# Reshaping an Antibody Interface on an Abi Family Protein

The target is an Abi family protein from Prevotellaceae, possibly one domain of a longer chain. The binder is an antibody Fv, a heavy-chain and a light-chain variable domain. Residues are numbered sequentially along each chain. Every structure and outcome here is computed, not measured, and may be mistaken.

Target sequence: MSTLRLYTKQALSISEQIELLKSRGLNIDDSSKAAKFLGEVSYFRFVQYLRPMEADKTTHQFKPNSRFEDAVALYNFDIELRDLMFKAVQRLEIALRTTYSKFPFG

Starting design, heavy chain then light chain: VH: EVKLVESGGGLVQPGGSLRLSCATSGFFLRVSLMAWVRQPPGKALEWLAFIDIYDNIDTTDYSASVKGRFTISRDNSQSILYLQMNTLRAEDSATYYCARRYGYNGYFVYWGQGTLVTVSA VL: QVLMTQTPLSLPVSLGDQASISCRSSQSILNEYGINYLEWYLQKPGQSPKLLIYKASNRASGVPDRFSGSGSGTDFTLKISRVEAEDLGVYYCFQTYTTQFTFGGGTKLEIK

Co-folded model of the target and the binder:
Amino acid sequence: MSTLRLYTKQALSISEQIELLKSRGLNIDDSSKAAKFLGEVSYFRFVQYLRPMEADKTTHQFKPNSRFEDAVALYNFDIELRDLMFKAVQRLEIALRTTYSKFPFG
Amino acid sequence: EVKLVESGGGLVQPGGSLRLSCATSGFFLRVSLMAWVRQPPGKALEWLAFIDIYDNIDTTDYSASVKGRFTISRDNSQSILYLQMNTLRAEDSATYYCARRYGYNGYFVYWGQGTLVTVSA
Amino acid sequence: QVLMTQTPLSLPVSLGDQASISCRSSQSILNEYGINYLEWYLQKPGQSPKLLIYKASNRASGVPDRFSGSGSGTDFTLKISRVEAEDLGVYYCFQTYTTQFTFGGGTKLEIK
């Protein structure tokens, strides 16, 4: 039931997200700051950076000493890496277009 | 304040059905790992089922003794956890507890008071 | 499924004695990060269970330091250094290493 899964995935409030993360042992130093961050990003996307921090498959507890800030750092790193890669691809595209424009076509 | 209150227990005939309720307050039921545990009179505790959430989807598992006969579910809007018990047998007679797994370490810290189910002819 | 075997089934003691309760699992419940998925609960007469020990050796909040848990893998022990009247009841070990959670059979701590 793809529609049912999508419907369920969209229903967590920021308060529910924070309670879930805390209940699994994630250290959240500043809940207000975490709430602000979670309001500015897609939880679906952010949760991908939490998964490597999980210690087990039964209760999905986080590894000892896991912090919310560790996941934020990974998220920000990935964003910066994607930006650099996009800029590199864009410069390559411009170069290829310039080369093709000079190519005599019959 | 976290509260768990079981209800719906009573006398039922073998082969019958019963739905237990666990009224919850003081936390977000939707994102909590909840379990049902039973204890026959004078006997050991037995875990029956849990419900949790992963990837925003409810996940469940059941002990072999009740799989296929019992169903754990929750109504998050009303903050009620349920145990639907079908095809009841005499050996299902027990006190039934709901419990919540919560806290920094994520263990069963909160328990209800229990509700008694008696299955007899 | 993981079977949890507790011994003894009944443990009569005098107040002030040391008590020792054993729990053995049918397979290792230690994960690759060094976490033992073993908990100890106390159920006093007429009450719901109460958490005592988590991760085999950590005391829950409010649990006196006369309670200590030890062991790893398959063999676990709960010790009470000086038994008090409030410690009487049935002790259960519990594993969550698999999604098929299981309790031990219980150990009744009672006065001689």

In its modelled pose, the heavy chain covers most of the site. F28 and V31 in its first loop lie against target residues S15, E16, E19 and L20, and V31 also reaches L12. R30 hydrogen-bonds to the backbone of target T8. In the second loop, D52 and D55 form salt bridges with target R24 and R51, while I53 rests on L20 and Y54 meets E54 and H60. In the third loop, R100 pairs with target E19. The light chain holds the neighbouring stretch, from A55 to P64, through N31, Y33, I35, Y37, T96 and T99.

Each variant below is compared with the baseline, the best design up to that point. The first baseline is the starting design.

## 1. Heavy-chain Y54N

Heavy-chain Y54 sits in the second loop, where it hydrogen-bonds to target E54 and lies against both E54 and H60. The mutation replaces it with asparagine.

The variant underperforms the baseline in silico, and the starting design stays in place. The model does not settle on a reliable pose, so N54's contacts cannot be read. Asparagine is smaller and has no aromatic ring, which may leave E54 and H60 poorly covered.

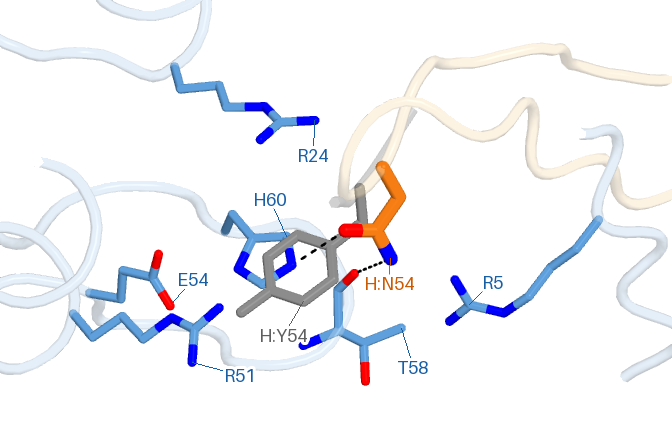
Heavy-chain Y54N near target residues R5, R24, R51, E54, T58 and H60, with the old side chain in gray, the new one in orange and the target in blue. Each close-up shows one of several predicted models, with close polar atoms joined by dashes; the text counts only contacts that most of the models share.

## 2. Heavy-chain F27I + heavy-chain I53V + light-chain Y33G

Heavy-chain F27 only grazes target E19. Heavy-chain I53 rests on L20, and its backbone hydrogen-bonds to R24. Light-chain Y33 covers A55 and K63. All three mutations are made together.

There is a large predicted loss, and the baseline is unchanged. No trustworthy placement emerges for the new residues. All three replacements are smaller, so lost nonpolar contact is a plausible cause, though the shares of the individual mutations cannot be separated.

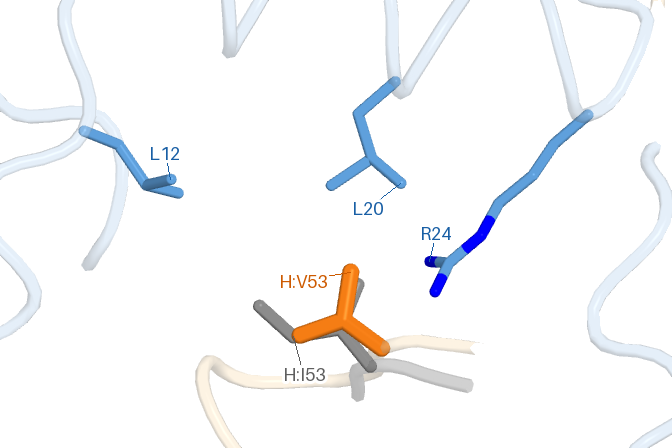
Heavy-chain I53V beside target residues L12, L20 and R24.

## 3. Heavy-chain V31H + heavy-chain Y54S + light-chain T98S

Heavy-chain V31 nestles among target L12, E16, E19 and L20. Heavy-chain Y54 holds E54 and H60, as before, and light-chain T98 lightly brushes T58.

By the score, this variant is far inferior, and the baseline remains the starting design. Its pose is too uncertain to interpret. One possible cost is histidine's polarity next to the nonpolar side chains of L12 and L20, but the mutations were not tested separately.

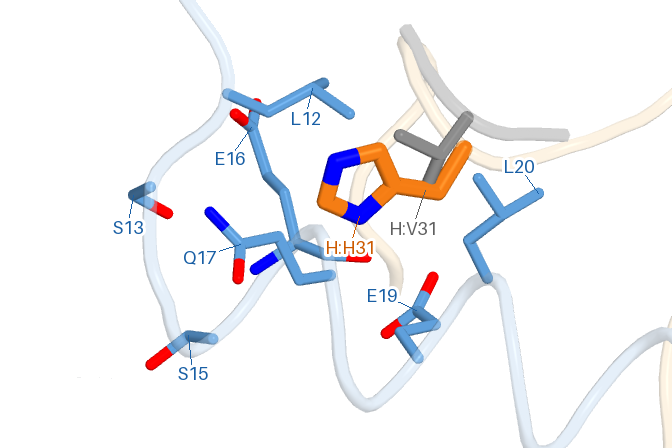
Heavy-chain V31H, laid onto the earlier design's pose, with target residues L12, S13, S15, E16, Q17, E19 and L20.

## 4. Heavy-chain R30H + heavy-chain V31F + heavy-chain G103R

Heavy-chain R30 hydrogen-bonds to the backbone of target T8 and rests on L12. Its neighbour V31 fills the space by L12, E16, E19 and L20. Heavy-chain G103, in the third loop, has slight contact with K22 and S23.

The predicted effect is strongly negative, and none of the mutations is kept. The new contacts are not resolved with confidence. Arginine at 103 would bring a positive charge close to positively charged K22, which may contribute to the loss.

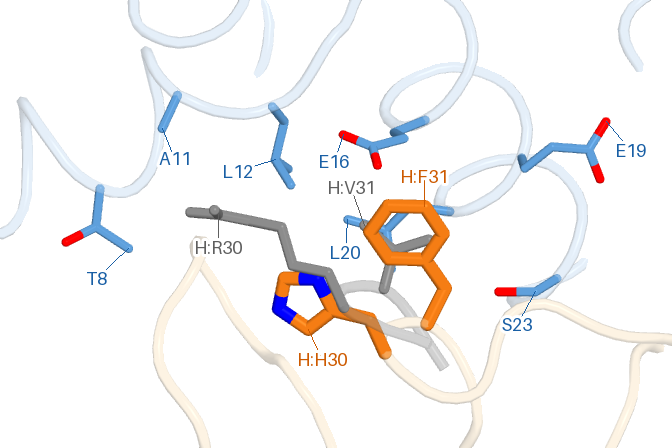
Heavy-chain V31F and R30H near target residues T8, A11, L12, E16, E19, L20 and S23.

## 5. Light-chain Y33D

Light-chain Y33, in the first loop, lies over target A55 and K63. Here it alone becomes aspartate.

The variant scores level with the baseline, which therefore stays as it is. D33 has only faint contact with A55 and K63. Elsewhere, the backbone of heavy-chain G106 gains a hydrogen bond to target Q61, and light-chain F101 now rests on T59. These gains may offset the smaller footprint of aspartate.

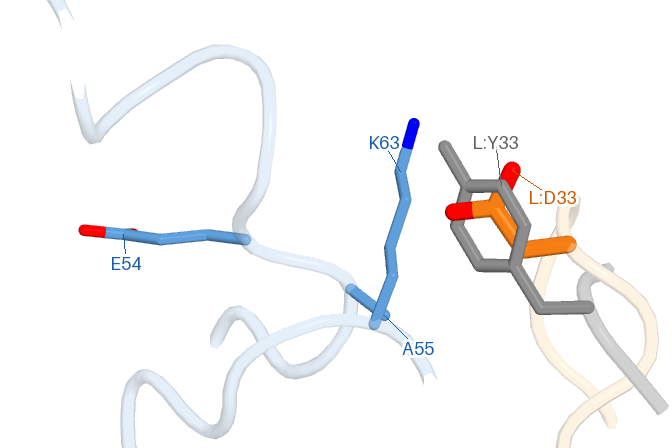
Light-chain Y33D beside target residues E54, A55 and K63.

## 6. Heavy-chain V31Y + light-chain Y37K + light-chain T98S

Heavy-chain V31 again starts against target L12, E16, E19 and L20. Light-chain Y37 hydrogen-bonds to D56 and rests on it, while light-chain T98 grazes T58.

The variant falls far below the baseline in silico, and the starting design carries on. The model gives no dependable view of the altered contacts. Tyrosine is much larger than valine and may not fit the same space. Lysine at 37 might have been expected to suit negatively charged D56, so charge there does not explain the result.

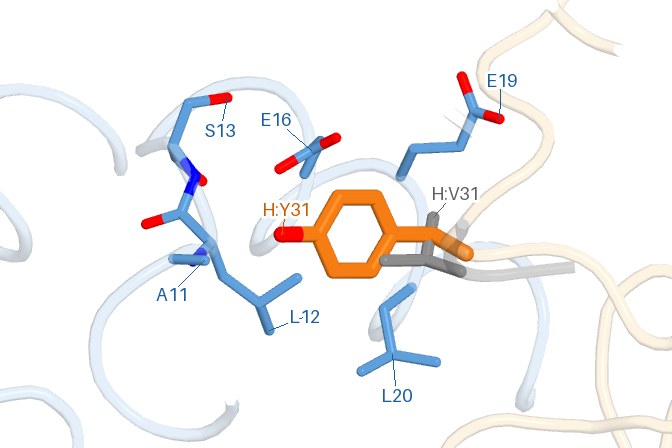
Heavy-chain V31Y, laid onto the earlier design's pose, with target residues A11, L12, S13, E16, E19 and L20.

## 7. Heavy-chain F28V

Heavy-chain F28 covers target S15, E16 and E19, and its backbone hydrogen-bonds to E19. Valine replaces it as a single mutation.

This is a predicted loss, and F28 is retained. V28 touches only E19, and the backbone hydrogen bond is gone. Light-chain I35 also loses P64, although heavy-chain N56 gains a hydrogen bond to the backbone of Q10. The likely reason is size: valine is too small to cover what phenylalanine did.

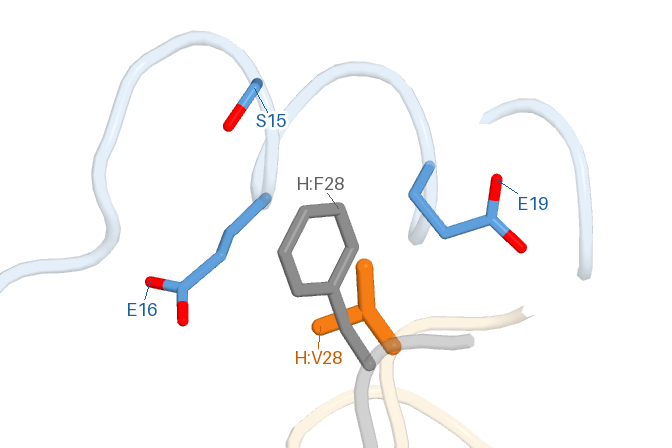
Heavy-chain F28V near target residues S15, E16 and E19.

## 8. Heavy-chain F27N + heavy-chain R30M + heavy-chain I57Q

Heavy-chain F27 skims target E19. R30 reaches the backbone of T8 and rests on L12, and I57, in the second loop, lies against R5.

The combination is greatly inferior by the score, so the baseline does not move. Its binding pose is not predicted reliably. Methionine carries neither arginine's charge nor its hydrogen-bonding ability, which could weaken the hold on this loop, but the other two mutations may matter as much.

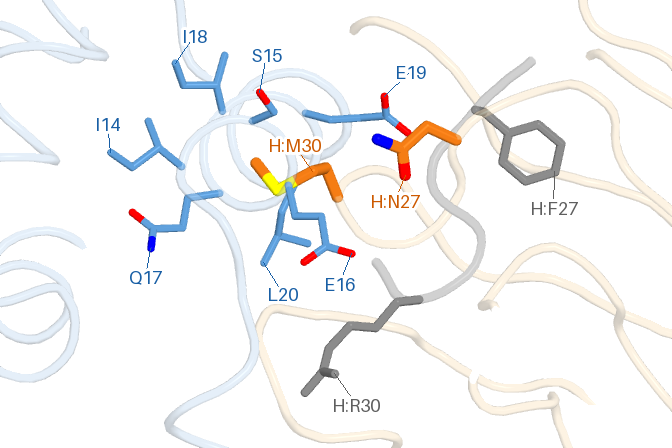
Heavy-chain R30M and F27N, laid onto the earlier design's pose, with target residues I14, S15, E16, Q17, I18, E19 and L20.

## 9. Heavy-chain R30H + light-chain T96Q + light-chain Y97G

Heavy-chain R30 begins with its hydrogen bond to the T8 backbone and its contact with L12. In the light chain's third loop, the backbone of T96 hydrogen-bonds to target T58, which Y97 also brushes.

The variant underperforms in silico, and the baseline stands. H30 finds new partners, hydrogen-bonding to Q10 and E16, and heavy-chain D55 and N56 gain contacts with K9 and Q10. On the light-chain side, however, Q96 only grazes T59 and G97 has no lasting contact. The weakened grip on T58 may outweigh the heavy-chain gains.

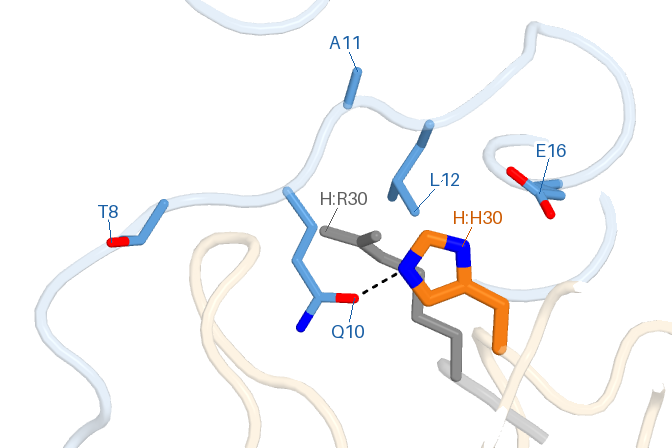
Heavy-chain R30H near target residues T8, Q10, A11, L12 and E16.

## 10. Heavy-chain L33F

Heavy-chain L33, at the end of the first loop, rests on target T59. Phenylalanine replaces it as a single mutation.

The variant outperforms the baseline in silico, so L33F is carried forward. F33 itself shows no lasting contact with the target, so its own contacts do not explain the gain. Nearby, R30 now hydrogen-bonds to Q10 and lies against E16, and D55 adds a salt bridge with K9. The larger aromatic side chain may favour this arrangement indirectly.

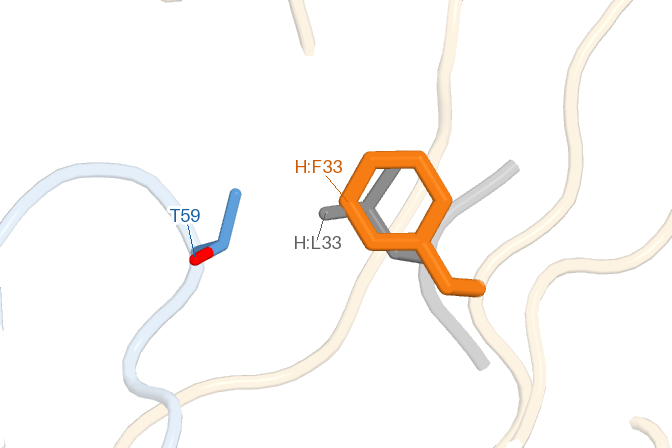
Heavy-chain L33F beside target residue T59.

## 11. Heavy-chain F27Y + heavy-chain D55E + heavy-chain Y104F

In the new baseline, heavy-chain F27 still only grazes target E19. D55 forms salt bridges with R5, K9 and R51, and Y104, in the third loop, rests on G25.

The predicted loss is large, and the L33F design remains the baseline. The pose is not dependable. These mutations preserve charge at 55 and aromaticity at 27 and 104, so the known contacts do not explain so sharp a drop.

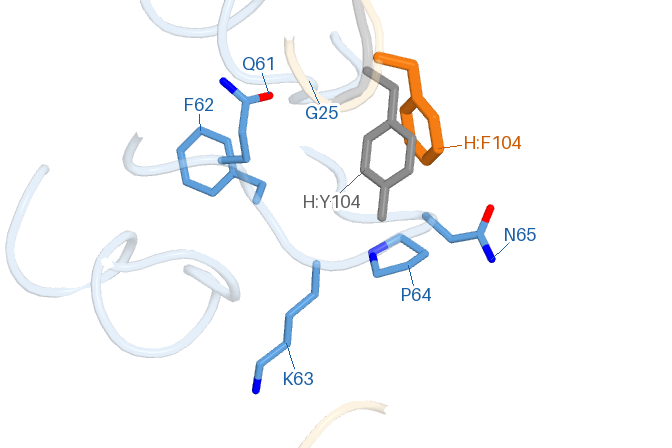
Heavy-chain Y104F near target residues G25, Q61, F62, K63, P64 and N65.

## 12. Heavy-chain S32Y + heavy-chain D52Q + heavy-chain Y54H

Heavy-chain S32 slightly touches target E19. D52 forms a salt bridge with R24, and Y54 hydrogen-bonds to E54 while covering E54 and H60.

The variant scores far below the baseline, which is kept. Y32 does gain E19 and S23. Q52, though, exchanges the salt bridge for a hydrogen bond to the backbone of T58, and H54 holds H60 but not E54. The backbone bond from F28 to E19 is also lost. Removing the negative charge opposite R24 is a plausible part of the cost.

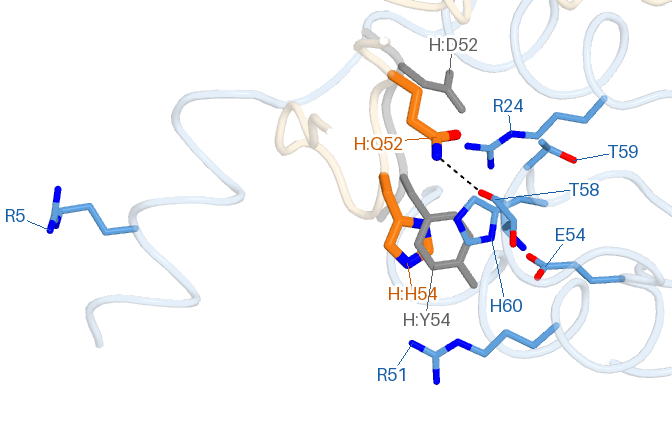
Heavy-chain Y54H and D52Q near target residues R5, R24, R51, E54, T58, T59 and H60.

## 13. Heavy-chain F28H + heavy-chain Y104I + heavy-chain N105Y

Heavy-chain F28 covers target S15, E16 and E19, with its backbone bonded to E19. Y104 rests on G25, and N105 just reaches Q61.

The predicted effect is negative, and the baseline is unchanged. Locally, little seems wrong: H28 keeps its predecessor's contacts and adds a hydrogen bond to S15, I104 stays on G25, and the backbone of Y105 bonds to Q61. The losses lie elsewhere, where R30 gives up Q10 and E16 and D55 gives up K9. Those missing polar and charged contacts may account for the result.

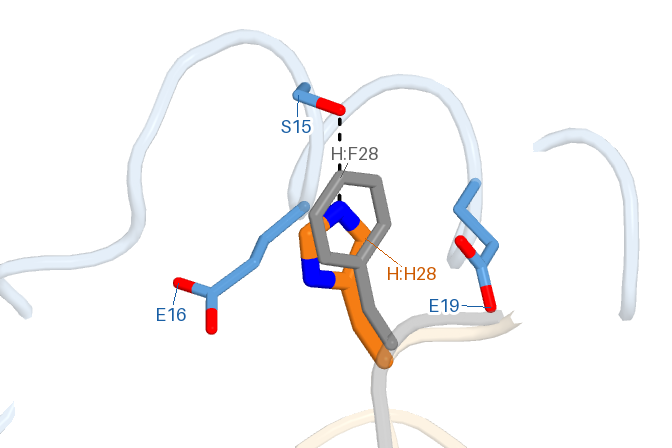
Heavy-chain F28H beside target residues S15, E16 and E19.

## 14. Heavy-chain V31W + heavy-chain Y104S + light-chain Y37G

Heavy-chain V31 sits among target L12, E16, E19 and L20, and Y104 rests on G25. Light-chain Y37 hydrogen-bonds to D56 and lies against it.

This variant is inferior by a wide margin in silico, and no mutation is adopted. Where the new side chains would settle remains unclear. Tryptophan is far bulkier than valine and may crowd the space at 31, though the two reductions in size could also contribute.

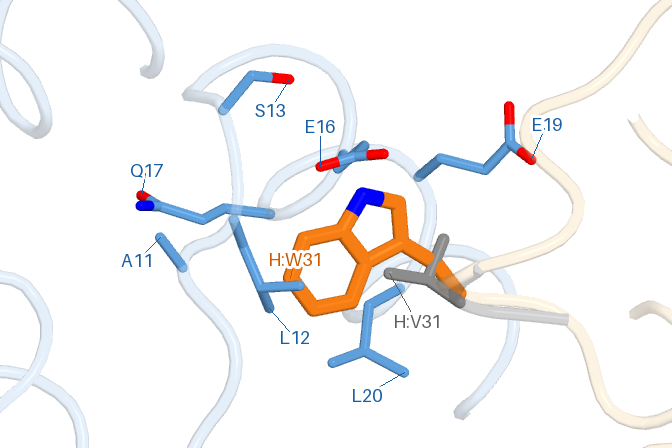
Heavy-chain V31W, laid onto the earlier design's pose, with target residues A11, L12, S13, E16, Q17, E19 and L20.

## 15. Heavy-chain V31R + heavy-chain N56Y + heavy-chain N105T

Heavy-chain V31 holds the same four target residues. N56 rests on K9 and L12 and hydrogen-bonds to the backbone of Q10 through both its side chain and its own backbone. N105 barely meets Q61.

A large predicted loss follows, leaving the baseline as it was. The model offers no firm pose. Arginine would place a charge beside nonpolar L12 and L20, a possible penalty even with E16 and E19 nearby.

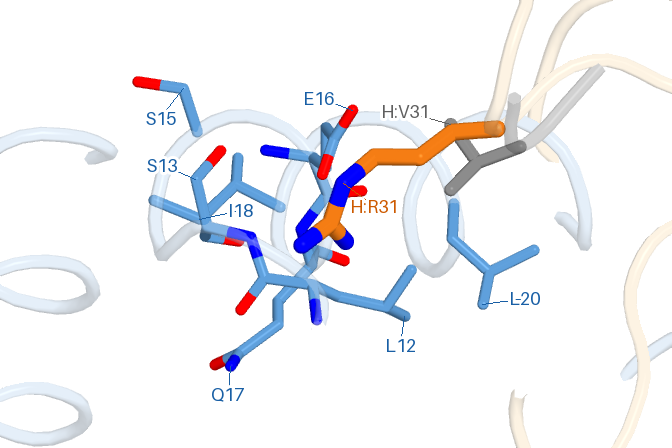
Heavy-chain V31R, laid onto the earlier design's pose, with target residues L12, S13, S15, E16, Q17, I18 and L20.

## 16. Heavy-chain G103Y + light-chain Y37L + light-chain T98N

Heavy-chain G103 has loose contact with target K22, S23, R24, G25 and Q61. Light-chain Y37 hydrogen-bonds to D56 and rests on it, and T98 grazes T58.

The variant is superior by the score, and all three mutations join L33F in the baseline. Y103 lies against S23, R24, T59 and Q61, with a backbone-to-backbone hydrogen bond to S23. Y104 shifts from G25 to K22 and L26. L37 still rests on D56, N98 changes little, and heavy-chain Y54 loses E54. Tyrosine supplies a broad aromatic surface where glycine had no side chain, a likely contributor, though the three mutations are not separated.

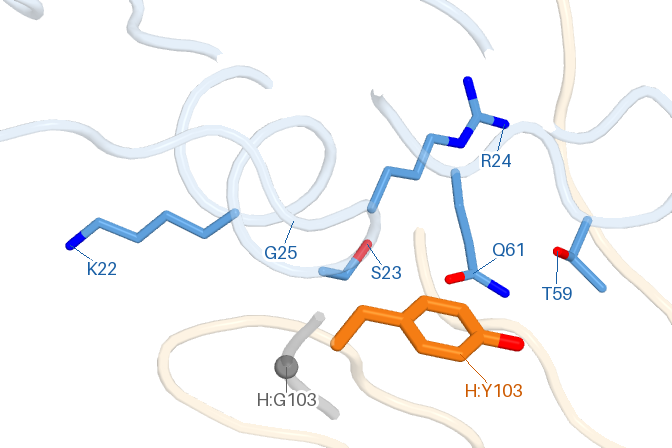
Heavy-chain G103Y near target residues K22, S23, R24, G25, T59 and Q61.

## 17. Heavy-chain F28I + heavy-chain Y107L + heavy-chain F108K

Heavy-chain F28 covers target S15, E16 and E19, with its backbone bond to E19. Y107 scarcely meets Q61, and F108 has no lasting contact.

There is a predicted gain, and all three mutations enter the baseline. I28 keeps E16 and E19 but not S15 or the backbone bond, while L107 and K108 stay clear of the target. Light-chain I35 gains A55, yet D52 loses its salt bridge with R24. The contacts do not clearly explain the improvement, and no single mutation can be credited.

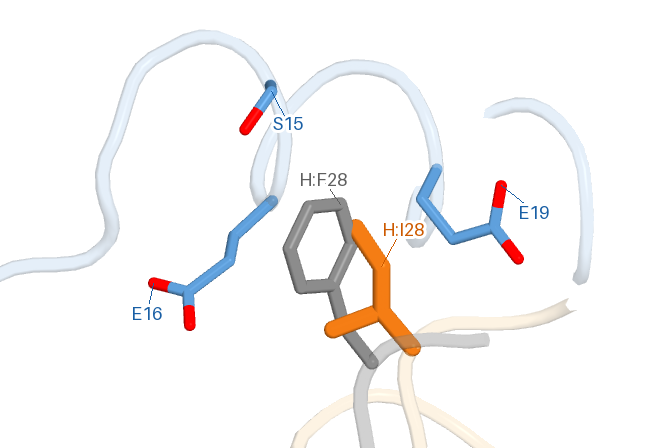
Heavy-chain F28I beside target residues S15, E16 and E19.

## 18. Heavy-chain D52M + heavy-chain N56H + light-chain T96S

Heavy-chain D52 now only skims target R24, T59 and H60. N56 hydrogen-bonds to the backbone of Q10 and rests on L12, and light-chain T96 lightly touches D56 and T58.

The variant underperforms in silico, and the baseline is retained. M52 lies on H60, H56 covers K9, Y43 and F44, and Y54 regains E54. Against this, the backbone of heavy-chain I53 loses R24, and light-chain K55 loses its hydrogen bond to Q61. Those lost polar contacts may outweigh the added surface.

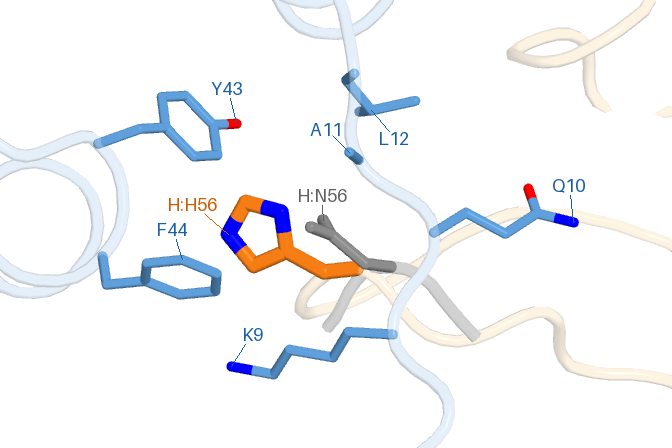
Heavy-chain N56H near target residues K9, Q10, A11, L12, Y43 and F44.

## The final design

The overall best is the design from variant 17. It carries heavy-chain F28I, L33F, G103Y, Y107L and F108K, plus light-chain Y37L and T98N, and its predicted advantage over the starting design is large.

Final design, heavy chain then light chain: VH: EVKLVESGGGLVQPGGSLRLSCATSGFILRVSFMAWVRQPPGKALEWLAFIDIYDNIDTTDYSASVKGRFTISRDNSQSILYLQMNTLRAEDSATYYCARRYYYNGLKVYWGQGTLVTVSA VL: QVLMTQTPLSLPVSLGDQASISCRSSQSILNEYGINLLEWYLQKPGQSPKLLIYKASNRASGVPDRFSGSGSGTDFTLKISRVEAEDLGVYYCFQTYNTQFTFGGGTKLEIK

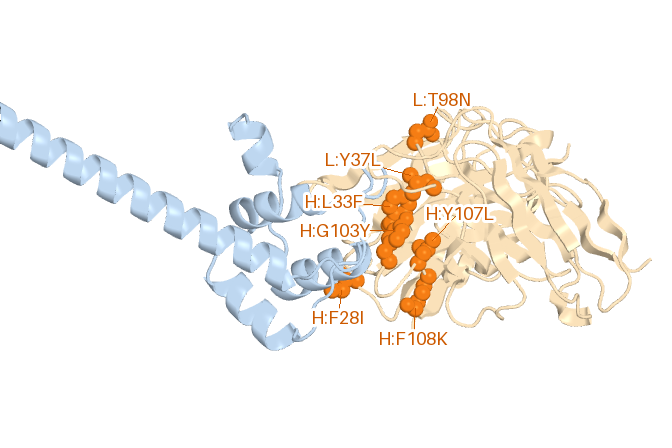
The whole final complex, with the target in pale blue, the binder in pale orange and the side chains that differ from the start as orange spheres.

## What this target wants from a binder

The predictions favor a compact, nonpolar residue at heavy-chain 31, facing target L12, E16, E19 and L20. Histidine, phenylalanine, tyrosine, tryptophan and arginine all appear there in losing variants, though always with other mutations. At 28, valine alone scores worse and isoleucine belongs to a winning set, so nonpolar character with enough reach looks suitable, without proof that isoleucine itself helps.

Phenylalanine at 33 has the clearest support, since it was tested alone. Tyrosine at 54 is also best kept: asparagine alone lowers the score, and serine and histidine appear only in losing sets. Tyrosine at 103 is promising beside S23, R24, T59 and Q61, whereas arginine there, near K22, belongs to a losing set.

The target's positive residues, R24, R51 and K9, make acidic side chains at 52 and 55 reasonable choices. The evidence at 52 is mixed, because the final design scores better even without its salt bridge to R24. Heavy-chain R30 and R100 suit the acidic E16 and E19, though R100 was never varied.

The light chain appears more forgiving in places. Position 33 accepts aspartate with no predicted change, and leucine at 37 is compatible with a gain, while glycine and lysine there occur in losing sets. Contact with T58 through the third loop seems worth preserving. Overall, the predictions advise against bulk or charge at heavy-chain 31, against shrinking 54, and against trading away the polar contacts around Q10, R24 and Q61 for extra surface elsewhere.